# A nanobody against ribosomal protein L7ae

The nanobody covered a patch of the 50S ribosomal protein L7ae from Veillonellaceae where the two ends of the target chain lay alongside a pair of loops and some neighbouring strand residues. This surface mixed nonpolar methionine, proline and phenylalanine side chains with charged groups and exposed backbone.

Target sequence: MTLEDLKQSSAVVGMKETQRAVEKKMAQCVFVASDCDEEIIQFLNNICIQYGVPIISSFTKKEIGRACHIKVKASACAVIDFR

Starting nanobody: QVQLQESGGGLVQAGGSLRLSCAVSGSISSINRYDWYRQAPGKQRELVASLFRRGITVYADSVKGRFTITRDNAKNTVYLQMNSLKPEDTAVYYCHAGKPPRTLSAEPEEYWGQGTQVTVSS

In silico complex, binder last:
């Protein structure tokens, strides 16, 4: 799983949007920023395990934001469709 | 509806290999992903490997480099190649297929196989 895979996908961006997508079983995969507070990373890990959603934590907020086509950093995003 | 049938499980010594198969039939055109899960006695079911569109794959850390998920479109079959097996890999392995909802009001569709036992001895 790479940033290019994320860049080519349909995704929702942001902590609340990511959580909602996971809970509604719309999320195929979650990216969480490696430079987030550990509390945020643990929270997303827990819900992704609960809902059976793969989670990737190897990319920074800057990298995730850029791959999601936004001009700001992003703590998390959820892939809806890998297209 | 979609039906999933696993096969290829069995008893194998540590260090050995097995290939699991999941035969997929029915209305498969909208399936976006295939997964293998496993569940050991007394433990929660855990995601092992996922296969998405464009051949994108994700693996649990415990199996990276040892397990490979693939699909043969001509046979409508999903495989899990398991190499360098460890006693800790002992579990019932389940095939899973998903149709994620297109809208917040749509219901997700999930399909499960019946499972196949893999036992890895020392």
């Amino acid at each position: 799983m790479t940033l290019e895979d994320l860049k080519q996908s349909s995704a929702v961006v942001g902590m609340k949007e990511t959580q909602r997508a996971v809970e509604k079983k719309m999320a195929q995969c979650v990216f969480v920023a490696s430079d987030c507070d550990e509390e945020i990373i643990q929270f997303l890990n827990n819900i992704c395990i609960q809902y059976g959603v793969p989670i990737i934590s190897s990319f920074t907020k800057k990298e995730i934001g850029r791959a999601c086509h936004i001009k700001v950093k992003a703590s998390a995003c959820a892939v809806i469709d890998f297209r | 509806q979609v039906q999933l049938q696993e096969s290829g499980g069995g008893l194998v010594q540590a260090g050995g290999s097995l290939r699991l198969s999941c035969a997929v039939s029915g209305s498969i055109s909208s399936i976006n992903r295939y997964d293998w899960y496993r569940q050991a006695p007394g433990k929660q079911r855990e995601l092992v490997a996922s296969l998405f569109r464009r051949g994108i794959t994700v693996y649990a850390d415990s199996v990276k480099g040892r397990f490979t998920i693939t699909r043969d479109n001509a046979k409508n079959t999903v495989y899990l190649q398991m190499n360098s097996l460890k006693p800790e890999d002992t579990a019932v392995y389940y095939c899973h297929a998903g149709k994620p909802p297109r809208t917040l009001s749509a219901e997700p569709e999930e399909y499960w196989g019946q499972g196949t036992q893999v036992t890895v001895s020392s």

Residues are numbered sequentially along each chain, not by an antibody convention. Every structure described here, and every gain or loss in binding, was a computational estimate rather than a measurement. Each candidate was made from the parent sequence, meaning the best design up to that point.

At the start, the binder's CDR2 lay against the target's termini, around M1, D5 and F82, while CDR3 covered the target loop containing K25 and M26. From the framework, Y37 hydrogen-bonded to the backbone of target G52, and L47 rested on target P54.

## The surface around target Q28 and M26

The first candidate was N32L/R53V. In CDR1, N32 had only grazed target Q28, whereas R53 in CDR2 had formed a salt bridge with target D81 and leaned on R83. The pair was predicted to diminish binding sharply, and no reliable bound arrangement emerged. Valine cannot pair with a carboxylate, so losing the salt bridge was a plausible cause, although the two changes were not separated.

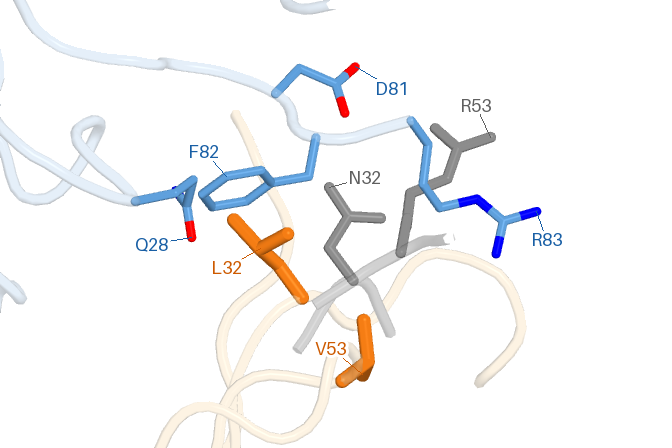
N32L/R53V beside target Q28, D81, F82 and R83, with old side chains in gray, new ones in orange and target residues in blue. These views use one predicted model apiece and draw its polar contacts as dashes; the text follows the consensus of the predictions, so the two can differ.

P100V changed a CDR3 proline that had made only glancing contact with target K25, M26 and Q28. It was predicted to boost binding and entered the parent sequence. V100 settled against M26 and Q28, probably because its branched side chain and freer backbone fitted that surface better.

Elsewhere, binder R33 gained a hydrogen bond to the backbone of target G52, binder F52 reached target P54, and binder T57 made a main-chain hydrogen bond with target M1. A few contacts lapsed, including a salt bridge from binder E110 to target K25.

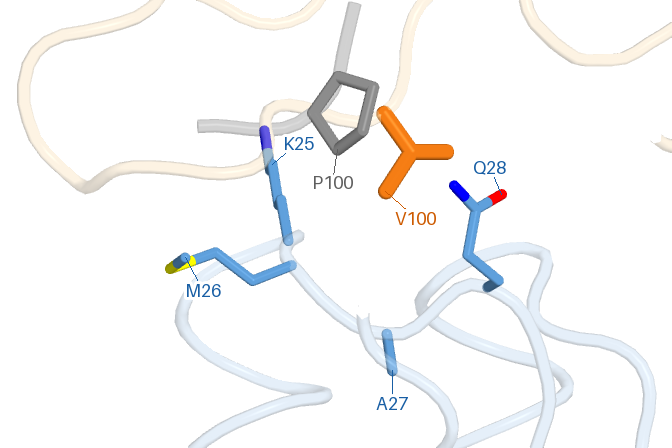
P100V with target K25, M26, A27 and Q28.

F52M/K99R replaced a CDR2 ring that had lain against target Q28, P54 and F82, along with a CDR3 lysine that had no lasting target contact. The prediction was for diminished binding. Of those three partners M52 kept only F82, and R99 found none. The missing ring was the likelier explanation, though this pair alone could not establish it.

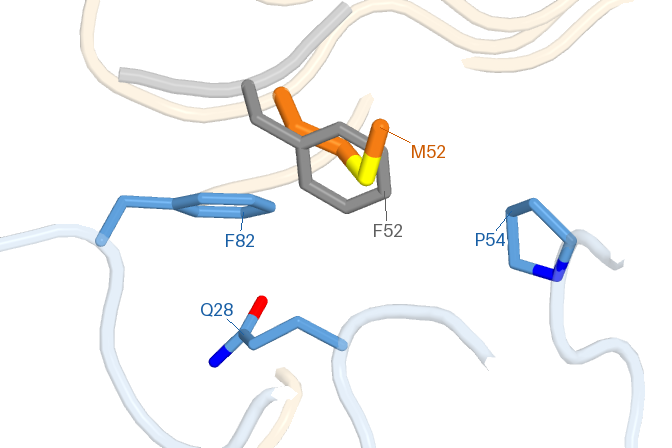
F52M with target Q28, P54 and F82.

T103S removed a methyl group from a CDR3 residue that had just brushed target M26. This was predicted to diminish binding. Serine brushed M26 in the same way, so the local contact did not explain the result. However, the recently acquired contacts of binder R33, F52 and T57 disappeared, suggesting that the threonine influenced how the whole nanobody was seated.

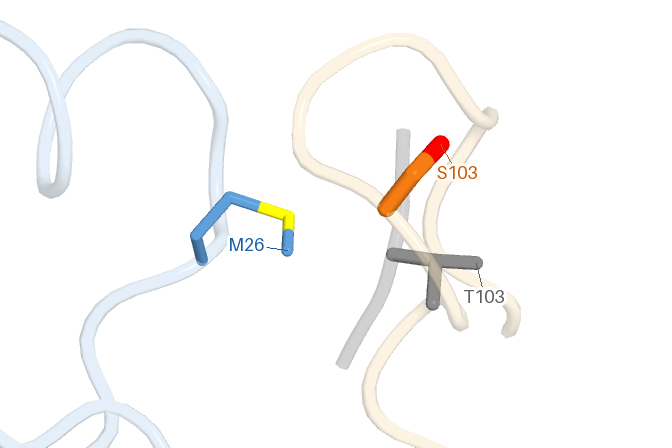
T103S next to target M26.

## CDR2 and the target's termini

I56G deleted the binder side chain that had nestled against target M1, D5 and F82. Predicted binding diminished greatly, and the nanobody could not be placed with confidence. Glycine presumably left a gap in this largely nonpolar cluster, and it may also have loosened the loop.

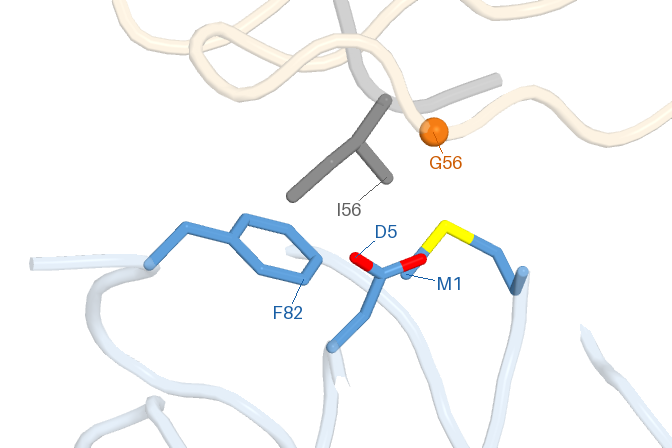
I56G with target M1, D5 and F82.

I56F/R102W put an aromatic ring at the same binder position and replaced a CDR3 arginine that had lain against target D81 in a salt bridge. Together they were predicted to diminish binding severely. With no dependable complex to inspect, crowding at position 56 and loss of the charge pair both remained possible causes.

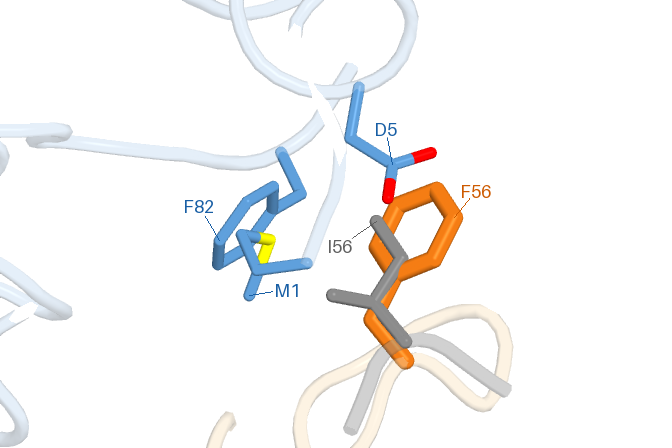
I56F with target M1, D5 and F82.

F52M was then tried alone, again removing the ring that had touched target Q28, P54 and F82. It was predicted to diminish binding by a large margin, leaving no trustworthy placement. This isolated the importance of F52, whose flat, rigid ring probably spanned its neighbours better than a flexible methionine could. The contacts did not show why the earlier pairing with K99R had been less damaging.

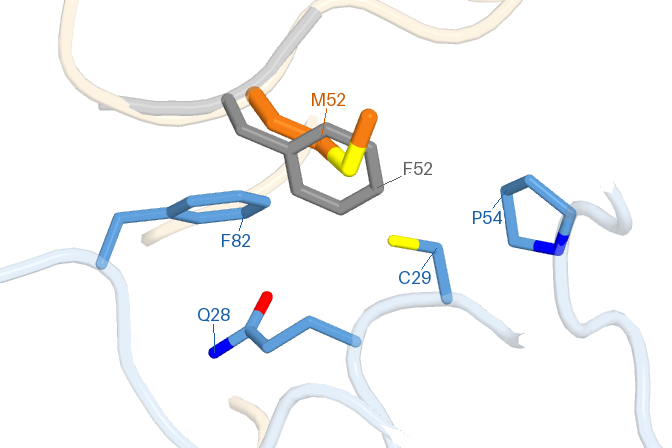
F52M with target Q28, C29, P54 and F82.

V58A/P108Y altered two binder loops. V58 in CDR2 had contacted M1, P54 and the target's own I56, while P108 in CDR3 had rested on target K25. The combination was predicted to boost binding, and both changes were carried forward. A58 retained only P54, Y108 stayed on K25, and binder F52 now also reached target M1. The smaller alanine may have let CDR2 settle closer, or the tyrosine may have offered the lysine a broader surface, but neither could be credited separately.

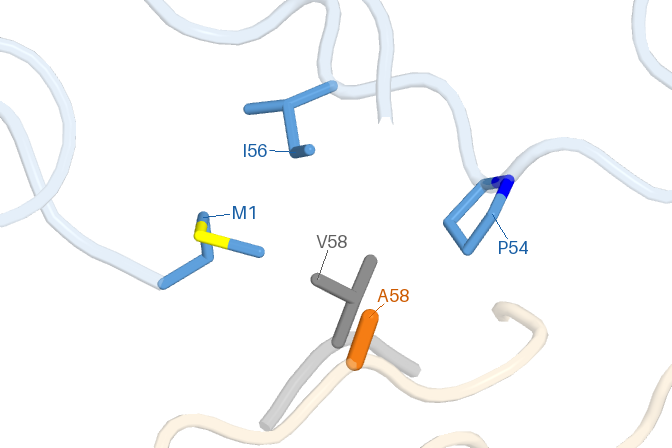
V58A with target M1, P54 and I56.

In S50I/I56H, both changes fell in CDR2. S50 had scarcely reached target P54, and I56 still sat against target M1, D5 and F82. Binding was predicted to diminish steeply, with no convincing docked structure. A polar imidazole was probably a poor substitute for isoleucine in that cluster, though added bulk at position 50 could also have interfered.

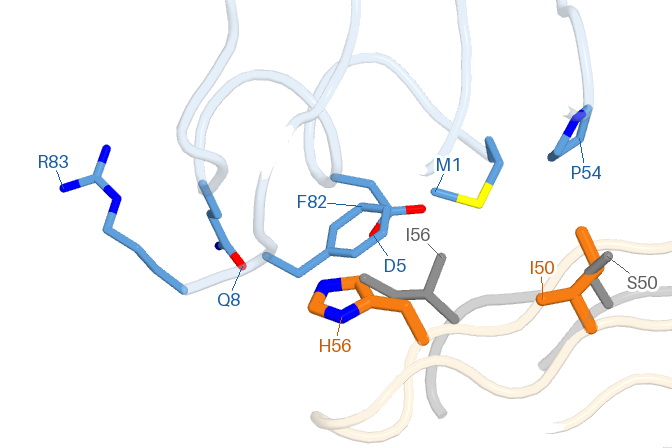
S50I/I56H with target M1, D5, Q8, P54, F82 and R83.

S50Y/R54Q replaced the same serine near target P54, together with a binder arginine that had hydrogen-bonded to target Q8 and to the backbone of F82 and R83. This candidate too was predicted to diminish binding greatly, and its position on the target was uncertain. The shorter, neutral glutamine may have failed to span the arginine's partners, or the tyrosine may have been too large.

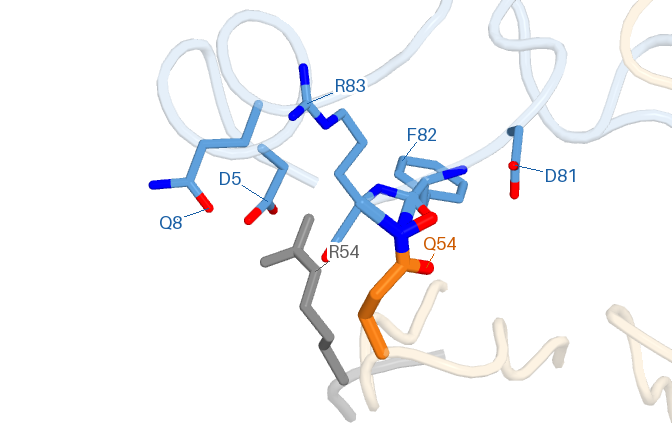
R54Q with target D5, Q8, D81, F82 and R83.

R54Q/P101S combined that arginine change with replacement of a CDR3 proline lying at the fringe of target K25, M26 and I80. Predicted binding was again much diminished, but this time the contacts could be read. Q54 merely rested on target R83, with none of the arginine's hydrogen bonds, and binder F52 lost target P54. S101 remained peripheral. Both glutamine candidates thus pointed to a need for arginine's reach and hydrogen-bond donors, although R54Q was never tested alone.

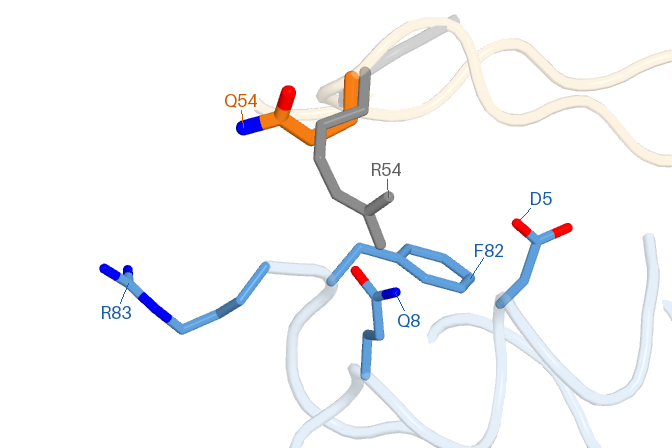
R54Q with target D5, Q8, F82 and R83.

F52M/L104F revisited the CDR2 phenylalanine, which by now touched target M1, Q28, P54 and F82, and enlarged a CDR3 leucine lying on target M26. The changes were predicted to diminish binding strongly. M52 lost P54, and binder R54 lost its bond to the backbone of target F82. F104 reached target K24 as well as M26, but that extra contact apparently could not make up for the missing ring at position 52.

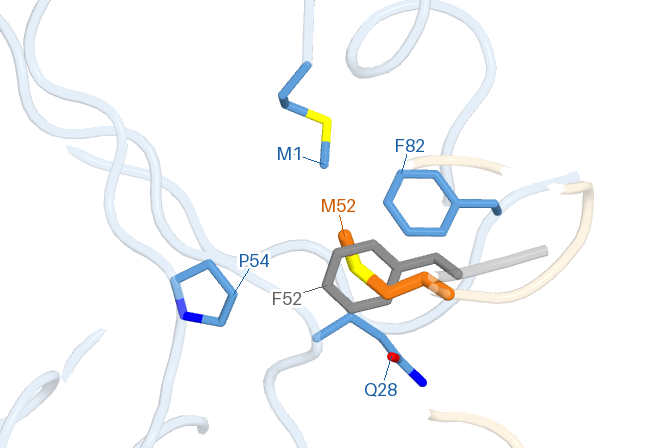
F52M with target M1, Q28, P54 and F82.

## Along CDR3

R102W/Y108L exchanged the binder arginine paired with target D81 and the tyrosine lying on target K25. Binding was predicted to diminish. W102 lay against target I80 and D81 without a salt bridge, and L108 still touched K25. More nonpolar side chains may have suited these charged partners less well, though the cost could not be assigned to either change.

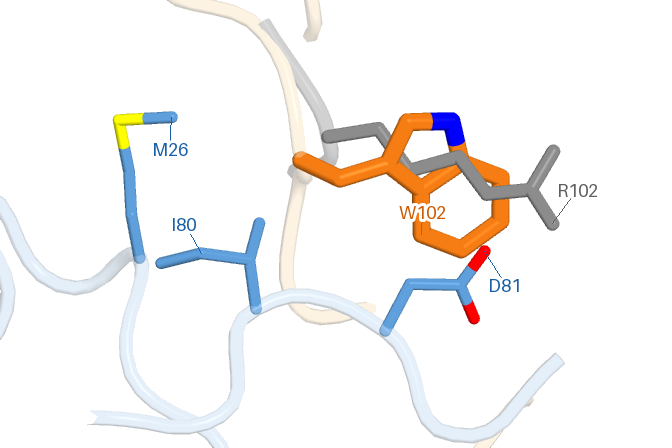
R102W with target M26, I80 and D81.

G98L/A106E changed two CDR3 residues, neither of which had been in steady contact with the target. The pair was predicted to boost binding and joined the parent sequence. The new side chains made no steady contact either, so any effect was probably indirect, perhaps through the shape of the loop.

Binder R33 gained a hydrogen bond to the backbone of target Q28 and a contact with P54, while binder F52 added target C29. In exchange, binder A58 left target P54, binder L104 left target M26, and R102 lost its salt bridge to target D81. Which change drove this rearrangement was unresolved.

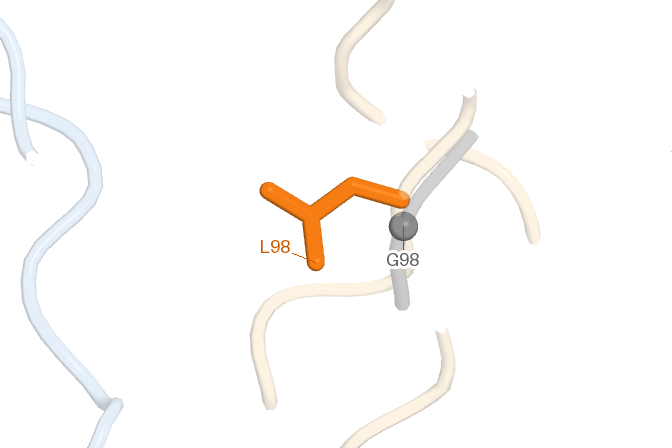
G98L, with no target residue near enough to be drawn.

## The CDR1 and CDR2 side

N32D placed a negative charge on the CDR1 residue that had skimmed target Q28. It was predicted to diminish binding. D32 remained just as marginal, but the salt bridge to target D81 switched from binder R53 to binder R102, which otherwise lost its close packing there. The new carboxylate may have disturbed the nearby arginines, or been unwelcome near an acidic target residue.

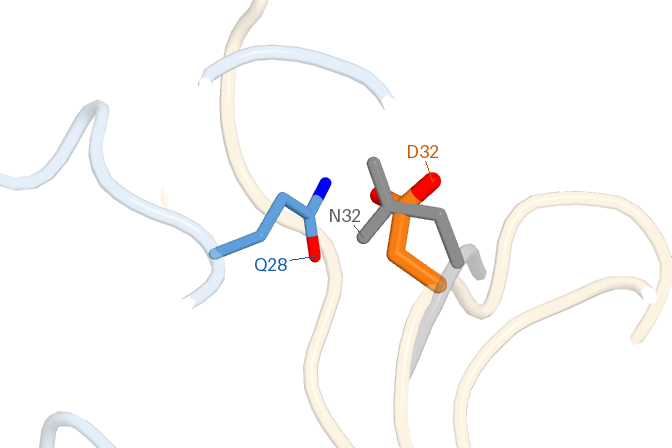
N32D next to target Q28.

I56F, now on its own, replaced the CDR2 isoleucine held against target M1, D5 and F82. The change was predicted to diminish binding substantially. F56 touched the same three residues, and binder R102 even recovered its salt bridge to target D81, so the contacts offered no direct explanation. Since glycine and the histidine-containing candidate had also fared badly, the site probably depended on the particular size and branched shape of isoleucine.

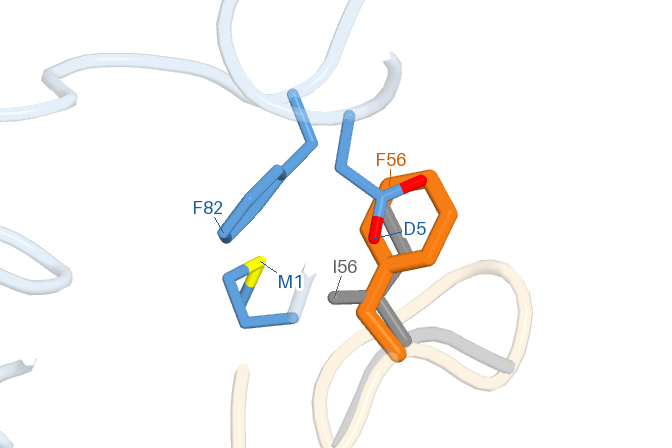
I56F with target M1, D5 and F82.

## The whole interface

The best design overall was the G98L/A106E candidate, which carried V58A/G98L/P100V/A106E/P108Y relative to the start. Together these changes were predicted to boost binding greatly, and the interface was modelled with confidence.

Final nanobody: QVQLQESGGGLVQAGGSLRLSCAVSGSISSINRYDWYRQAPGKQRELVASLFRRGITAYADSVKGRFTITRDNAKNTVYLQMNSLKPEDTAVYYCHALKVPRTLSEEYEEYWGQGTQVTVSS

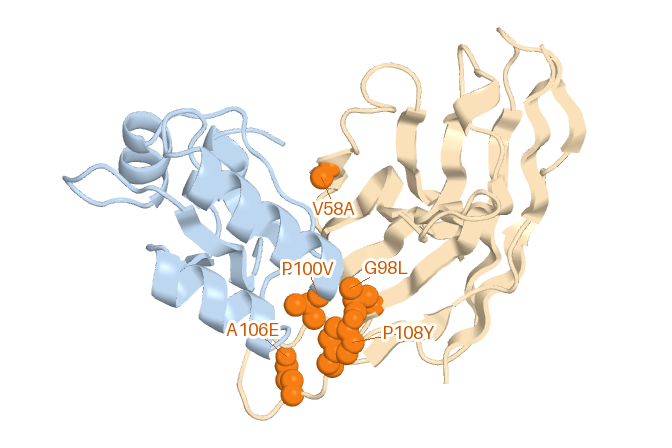
The whole final complex, with the target in pale blue, the binder in pale orange and the side chains that differ from the start as orange spheres.

On this target, the predictions favored a closely fitted nonpolar core in CDR2. Binder position 52 called for an aromatic ring spanning target M1, Q28, C29, P54 and F82, and position 56 for an isoleucine against target M1, D5 and F82. Framework L47 added cover on target P54, and the main chain of binder T57 bonded to target M1.

Around that core, the favored design used arginines to reach polar groups. Binder R54 bonded to target Q8 and the C-terminal backbone, R53 paired with target D81, R102 lay against the same aspartate, and R33 bonded to the backbone of target Q28 and G52. The case for these was less direct, since R33 was never varied and the others changed only in pairs.

In CDR3, the predictions favored valine over proline at position 100, against target M26 and Q28, and threonine over serine at 103. A small residue at 58 with a tyrosine at 108 facing target K25 was favored as a pair, as was L98 with E106. They argued against methionine at 52, a much smaller or ring-shaped residue at 56, an acid at 32, and neutral replacements for the arginines at 53, 54 and 102. Bulky residues at 50 were also suspect, though never tested alone.